# Designing a minibinder against a DinB family protein

The target is a DinB family protein from an Acidobacteriota bacterium.

Target sequence: MTAIEVASGLRQTLESARAPLLAITGQAADQRPSRDKWSRKEILGHLIDSAANNHQRFVRLQQEEVLVLPGYQQEEWVQTQNYAASEWRDLVELWLAYNRHLTHVIRHTDASAARHVWKGPGGDVDLQYIIEDYLRHLRHHLEQIFAASA

Starting binder sequence: SIREDKRAFARSRPKTPEEWFAALRRFMRANAEELRAYLPDGKTVEEVLDEFARQPFAETLRTLRDILDGLGLNDAAPYGAGIN

Every structure and change in binding described here is a computed prediction, not a measurement.

## Round 1: Asn84→Tyr

Replacing the binder's C-terminal Asn84 with tyrosine is predicted to destabilize the complex severely. Asn84 hydrogen-bonds to target Asp133, rests against His137, and uses its backbone to bond with Ser50 and Asn54. With tyrosine, no reliable binding arrangement emerges, perhaps because the ring is too bulky for this polar site. The starting design remains the incumbent, the best so far.

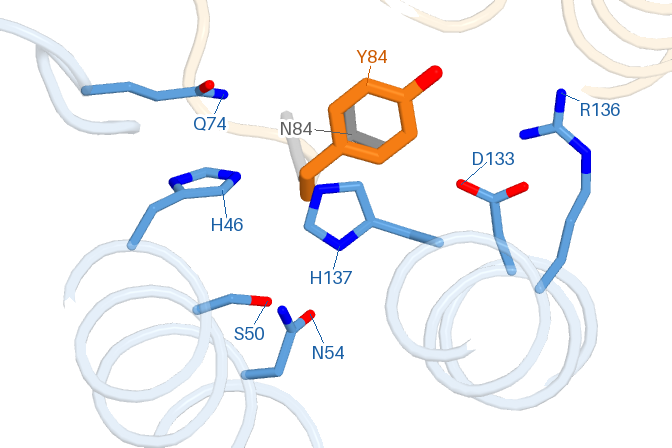
Asn84→Tyr, with the old side chain in gray, the new in orange, and target residues including Ser50, Asn54, Asp133 and His137 in blue. Dashes in these pictures mark polar contacts in a single prediction; the description keeps to bonds found in a majority of the models.

## Round 2: Ala76→Tyr

Ala76→Tyr, in the binder's C-terminal loop, is predicted to stabilize the complex. Alanine only grazes target Trp38, His46 and Gln74. Tyrosine lies against Lys37 and Trp38 and hydrogen-bonds to the backbone of Asp36, while binder Asp75 gains a backbone bond to target Gln144. A large ring with a polar tip seems to use surface that a methyl group cannot reach. Tyr76 joins the incumbent.

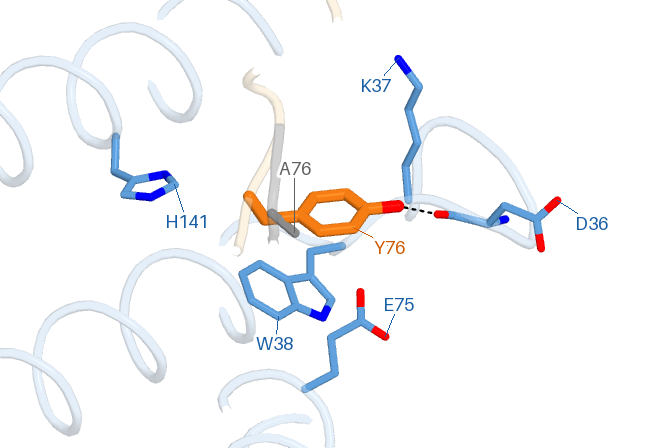
Ala76→Tyr beside target Asp36, Lys37 and Trp38.

## Round 3: Arg65→His

Histidine in place of Arg65, on the binder's fourth helix, is predicted to destabilize the complex. Arginine packs against target Arg136 despite their like charges; histidine gives up that contact and hydrogen-bonds to Tyr129. Binder Arg62 gains a salt bridge to target Glu132, but binder Asn74 and Asp75 lose their bonds to target His140 and Lys37, respectively. Relieving the repulsion apparently does not repay these losses, so Arg65 stays.

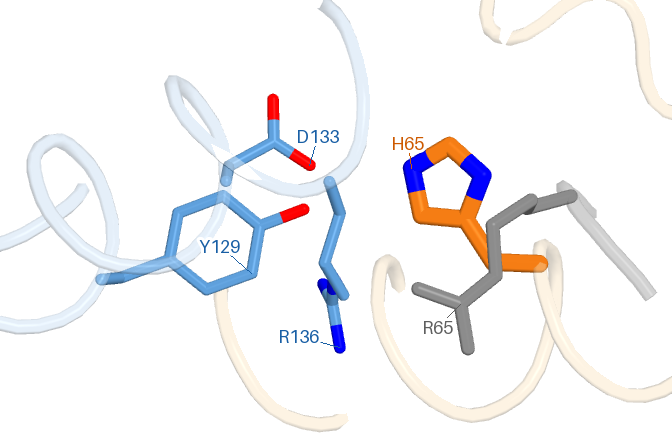
Arg65→His near target Tyr129, Asp133 and Arg136.

## Round 4: Ala58→Val and Ala77→Gly

Together, Ala58→Val in the fourth helix and Ala77→Gly in the C-terminal loop are predicted to stabilize the complex. Valine keeps alanine's contact with target Tyr129 and also reaches Val125, while glycine largely withdraws from target Gln74. Binder Trp20 and Phe21 gain contacts with target Pro121 and Gly122, respectively, though a few others lapse. Fuller hydrophobic packing is a plausible explanation, but neither substitution can be credited alone. Both are carried forward.

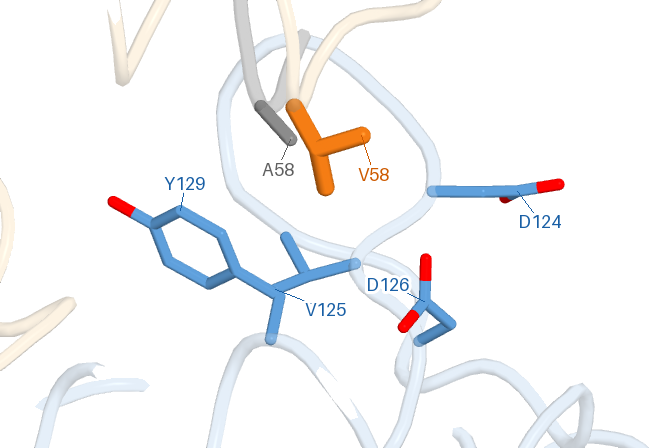
Ala58→Val beside target Val125 and Tyr129.

## Round 5: Phe57→Leu

The prediction for Phe57→Leu, also in the fourth helix, is a strongly destabilized complex. Phenylalanine spans target Pro121, Gly122, Gly123 and Val125, whereas leucine reaches only the glycines. Binder Phe21 also loses its contact with Gly122. Glycines leave the backbone exposed, which probably suits a broad, flat ring. The incumbent keeps Phe57.

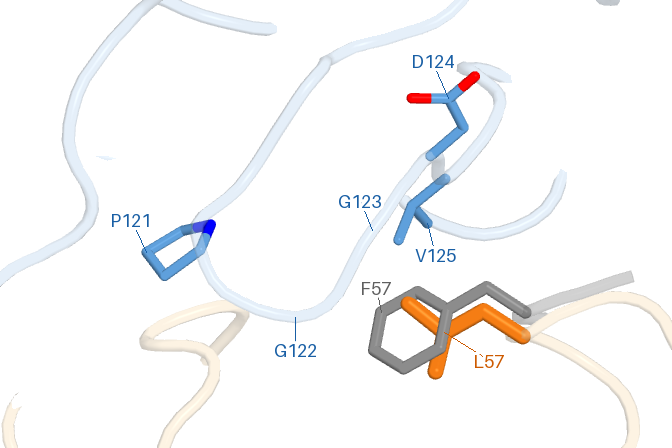
Phe57→Leu against the target segment from Pro121 to Val125.

## Round 6: Ile83→Glu

Glutamate at Ile83, next to the binder's C-terminus, is predicted to destabilize the complex greatly. Isoleucine packs against target Trp118 and Pro121, with a backbone hydrogen bond to Arg57. Glutamate instead bonds to Ser50, Asn54 and Tyr72, and the binder shifts on the target. The new polar contacts seem a poor exchange for a hydrophobic anchor, and Ile83 is retained.

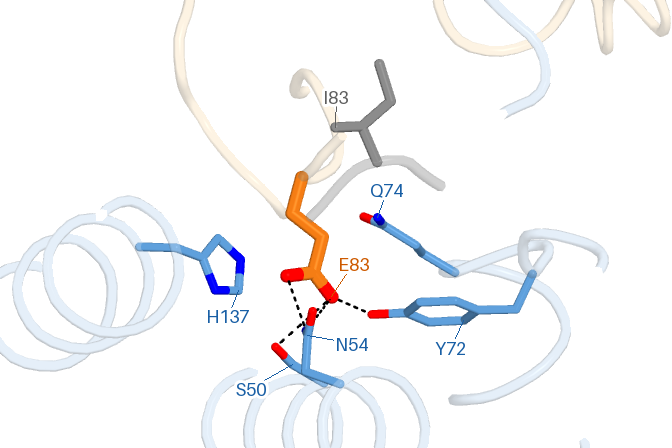
Ile83→Glu near target Ser50, Asn54 and Tyr72, with the old binder superimposed on the new pose.

## Round 7: Leu68→Tyr

Leu68→Tyr, in the fourth helix, is predicted to stabilize the complex. Neither side chain makes lasting contact with the target. Elsewhere, binder Asn74 gains a backbone bond to target Gln144, Pro78 meets target Glu75, and Ile83 reaches target Val125, while a few contacts fade. The effect may be indirect, through the positioning of the C-terminal loop, but the contacts do not establish a cause. This design becomes the incumbent.

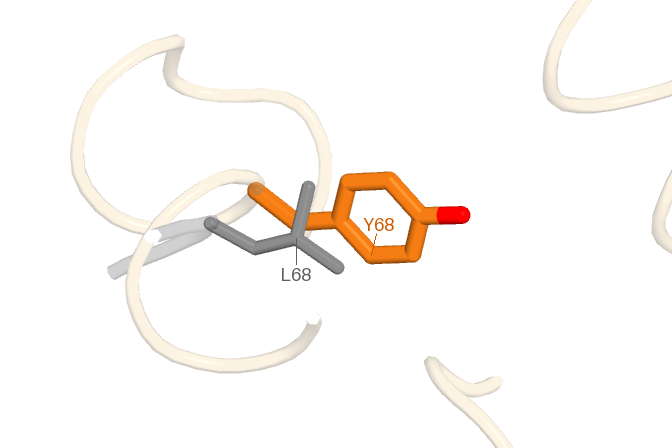
Leu68→Tyr, with no target residue near enough to draw.

## Round 8: Ala10→Val

With Ala10→Val in the binder's first helix, the predicted stability of the complex is essentially unchanged. Alanine only brushes target Gln73, and valine finds no consistent partner, so the added bulk appears to have little to act on. The incumbent stands.

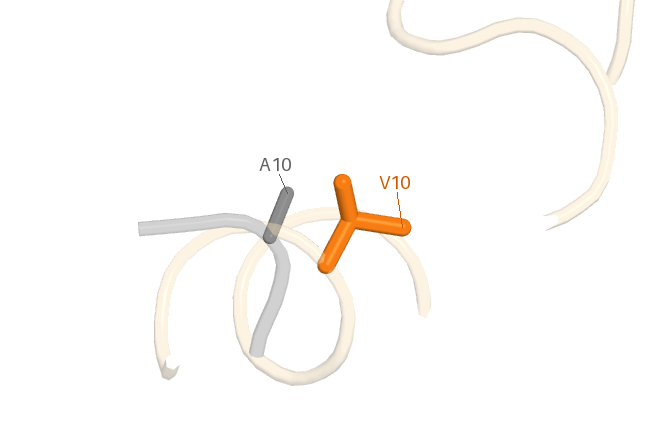
Ala10→Val, with no target residue within drawing range.

## Round 9: Arg7→Val

Changing Arg7, also in the first helix, to valine is predicted to destabilize the complex. Arg7 forms a salt bridge with target Glu75 in the starting design, but in the incumbent it only skims Glu75 and Asp36. Valine engages neither, and binder Asn74 loses its bond to target Gln144. A positive charge near two acidic residues may help even without close contact. Arg7 stays.

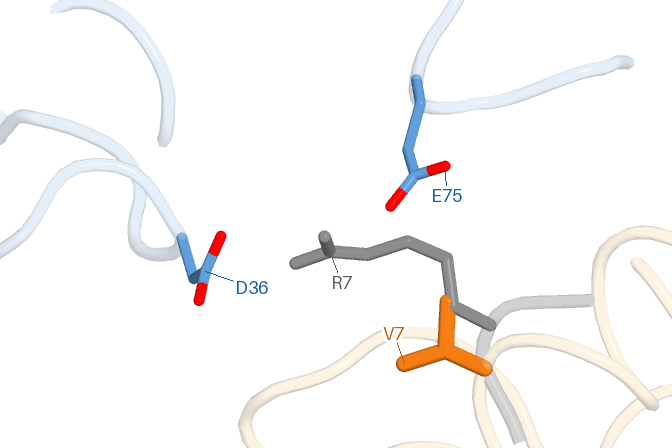
Arg7→Val near target Asp36 and Glu75.

## Round 10: Phe57→Met and Arg65→Ser

A large destabilization of the complex is predicted when Phe57→Met and Arg65→Ser are combined. Like leucine before it, methionine keeps target Gly122 and Gly123 but loses Pro121 and Val125. Serine hydrogen-bonds to target Arg136, yet forfeits the salt bridge that Arg65 makes with target Asp133 in the incumbent. Either substitution could contribute, and their shares cannot be separated. Neither is kept.

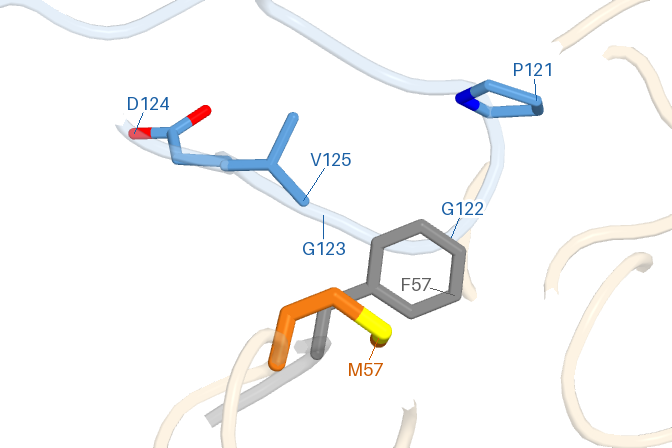
Phe57→Met beside target Pro121, Gly122, Gly123 and Val125.

## Round 11: Val58→Pro

Proline at binder position 58 is predicted to destabilize the complex relative to valine. It still touches target Tyr129 but no longer Val125, and binder Phe57 and Ile83 both lose target Pro121. Proline has less reach and constrains the helix backbone, which may unsettle the surrounding hydrophobic cluster. Val58 remains.

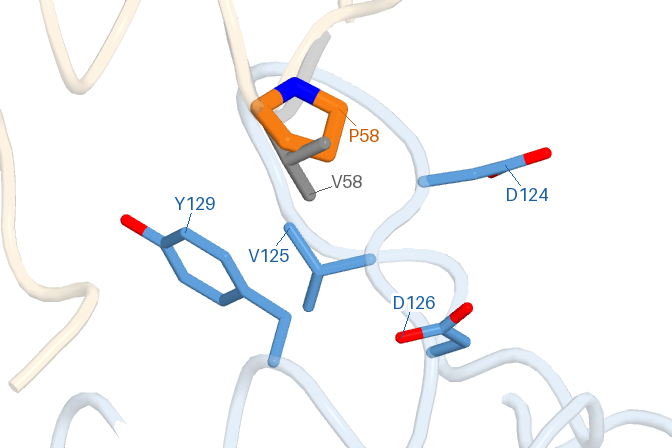
Val58→Pro near target Val125 and Tyr129.

## Round 12: Arg65→Leu

The complex is predicted to be destabilized by Arg65→Leu. Leucine preserves the packing against target Arg136 and removes the like-charge pairing, but it cannot form the salt bridge to Asp133. Taken with histidine and serine, this suggests that arginine's length and charge together outweigh the repulsion. The incumbent is unchanged.

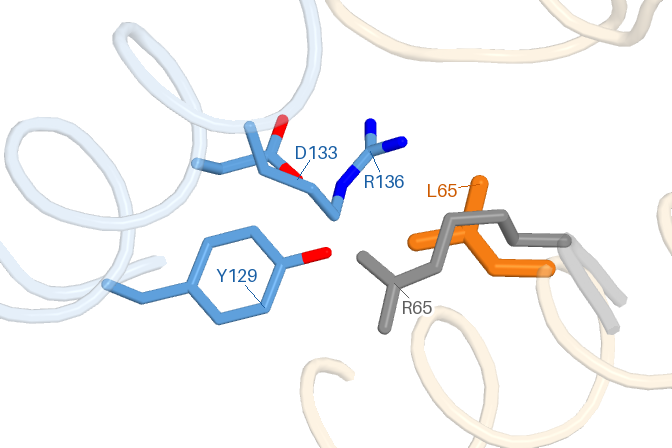
Arg65→Leu beside target Asp133 and Arg136.

## Round 13: Pro17→Arg

Pro17→Arg, in the binder's second helix, is predicted to destabilize the complex. Both residues pack against target Gly122, and arginine adds a hydrogen bond to its backbone. Binder Arg62 also pairs with target Glu132, while Ile83 loses target Pro121. The contacts do not clearly explain the outcome, though proline's rigidity may matter. Pro17 is retained.

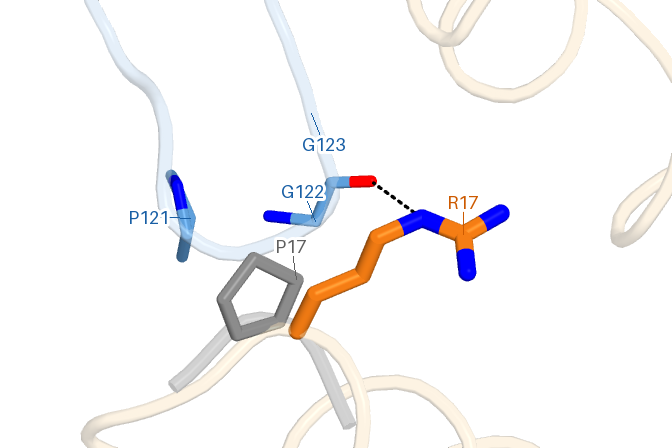
Pro17→Arg next to target Pro121, Gly122 and Gly123.

## Round 14: Gly80→Tyr

Gly80→Tyr, in the C-terminal loop, leaves the complex about as stable as before in the prediction. Glycine scarcely meets target Gln74, whereas tyrosine hydrogen-bonds to Tyr129 and Asp133. Nearby binder residues gain contacts, but Asn74 loses its bond to target Gln144. Gains and costs seem to cancel, and the incumbent keeps glycine.

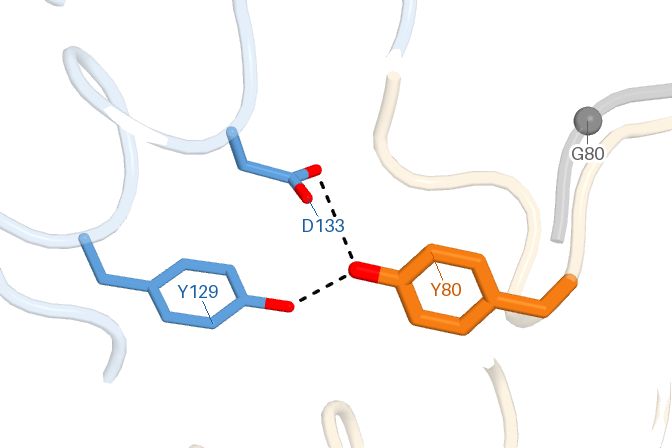
Gly80→Tyr with target Tyr129 and Asp133, the old binder overlaid on the new pose.

## Round 15: Arg7→His

Histidine at binder position 7 is predicted to destabilize the complex. Like valine, it lacks even arginine's glancing contact with target Asp36 and Glu75. Both replacements are shorter and largely or wholly uncharged, consistent with a loose electrostatic role for Arg7, which stays.

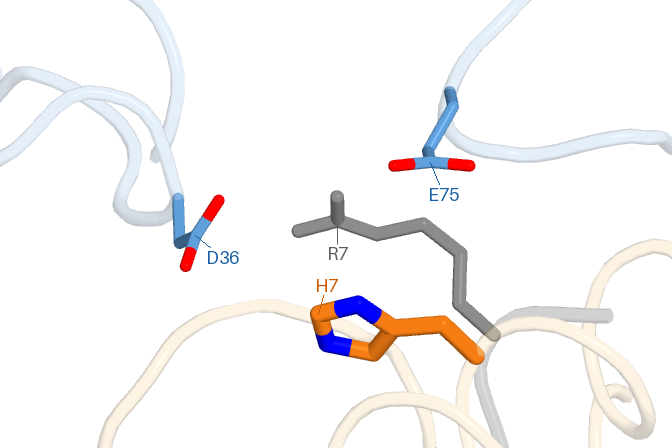
Arg7→His near target Asp36 and Glu75.

## Round 16: Pro78→Met

For Pro78→Met in the C-terminal loop, the prediction is a destabilized complex. Proline rests against target Glu75, while methionine makes no persistent contact. A new salt bridge between binder Arg62 and target Glu132 does not compensate. Proline probably supplies both packing and a constraint on the loop's shape, and it is kept.

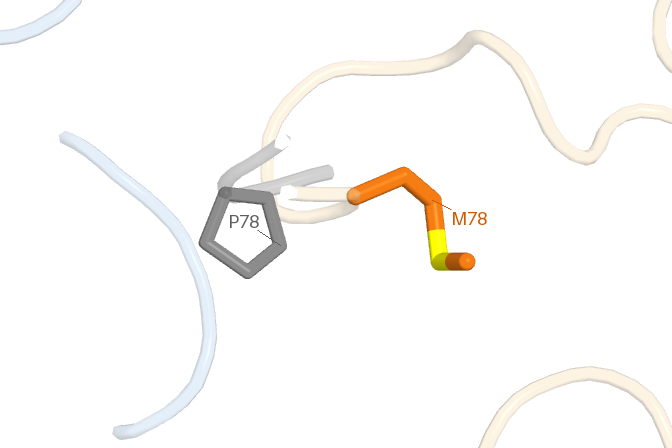
Pro78→Met, with the old binder overlaid on the new pose and no target residue close enough to show.

## Round 17: Asn74→Lys and Tyr76→Val

Making the loop substitutions Asn74→Lys and Tyr76→Val together is predicted to destabilize the complex sharply. Asn74's backbone bonds to target His140 and Gln144 give way to simple packing of lysine against His140. Tyr76, which in the incumbent contacts target Pro33, Lys37, Ile43 and Gln144, becomes a valine with no stable partner. The binder shifts, and new salt bridges elsewhere do not make up the difference. Losing the ring fits the lesson of round 2, but lysine may share responsibility. Neither is adopted.

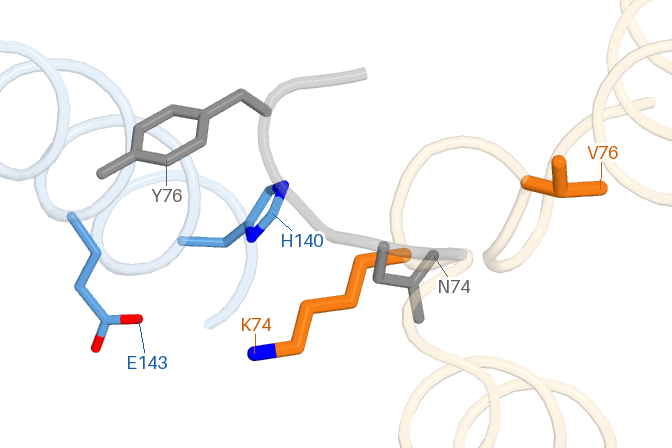
Tyr76→Val and Asn74→Lys with target His140 and Glu143, the old binder superimposed on the new pose.

## The best design and what the target favors

The best design is the incumbent from round 7, carrying Ala58→Val, Leu68→Tyr, Ala76→Tyr and Ala77→Gly. It is predicted to form a far more stable complex than the starting design, and its interface is modelled with confidence.

Final binder sequence: SIREDKRAFARSRPKTPEEWFAALRRFMRANAEELRAYLPDGKTVEEVLDEFARQPFVETLRTLRDIYDGLGLNDYGPYGAGIN

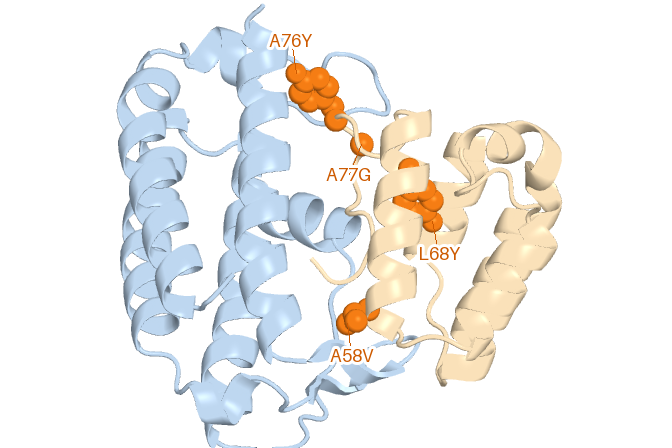
The final complex, with the target in pale blue, the binder in pale orange and the substituted side chains as orange spheres.

The predictions favor hydrophobic coverage of the target's Trp118, Pro121 to Val125, and Tyr129. On the binder, that means an aromatic ring at Phe57, a nonpolar anchor at Ile83, and valine rather than proline at 58, with Pro17, Trp20 and Phe21 covering target Gly122.

In the binder's C-terminal loop, they favor a large aromatic at 76 near target Lys37, proline at 78 against target Glu75, and a small polar asparagine at 84 by target Asp133 and His137. Asn74 contributes backbone bonds, although its side chain is never tested alone. Arginine is preferred at binder positions 7 and 65, both near acidic target residues, and Tyr68 appears to help without directly engaging the target.

The predictions argue against trading away the ring at 57, putting an acidic residue at 83, crowding 84 with a ring, or shortening either arginine. They also caution against chasing extra hydrogen bonds: those added at binder positions 17, 80 and 83 bring no predicted gain in binding.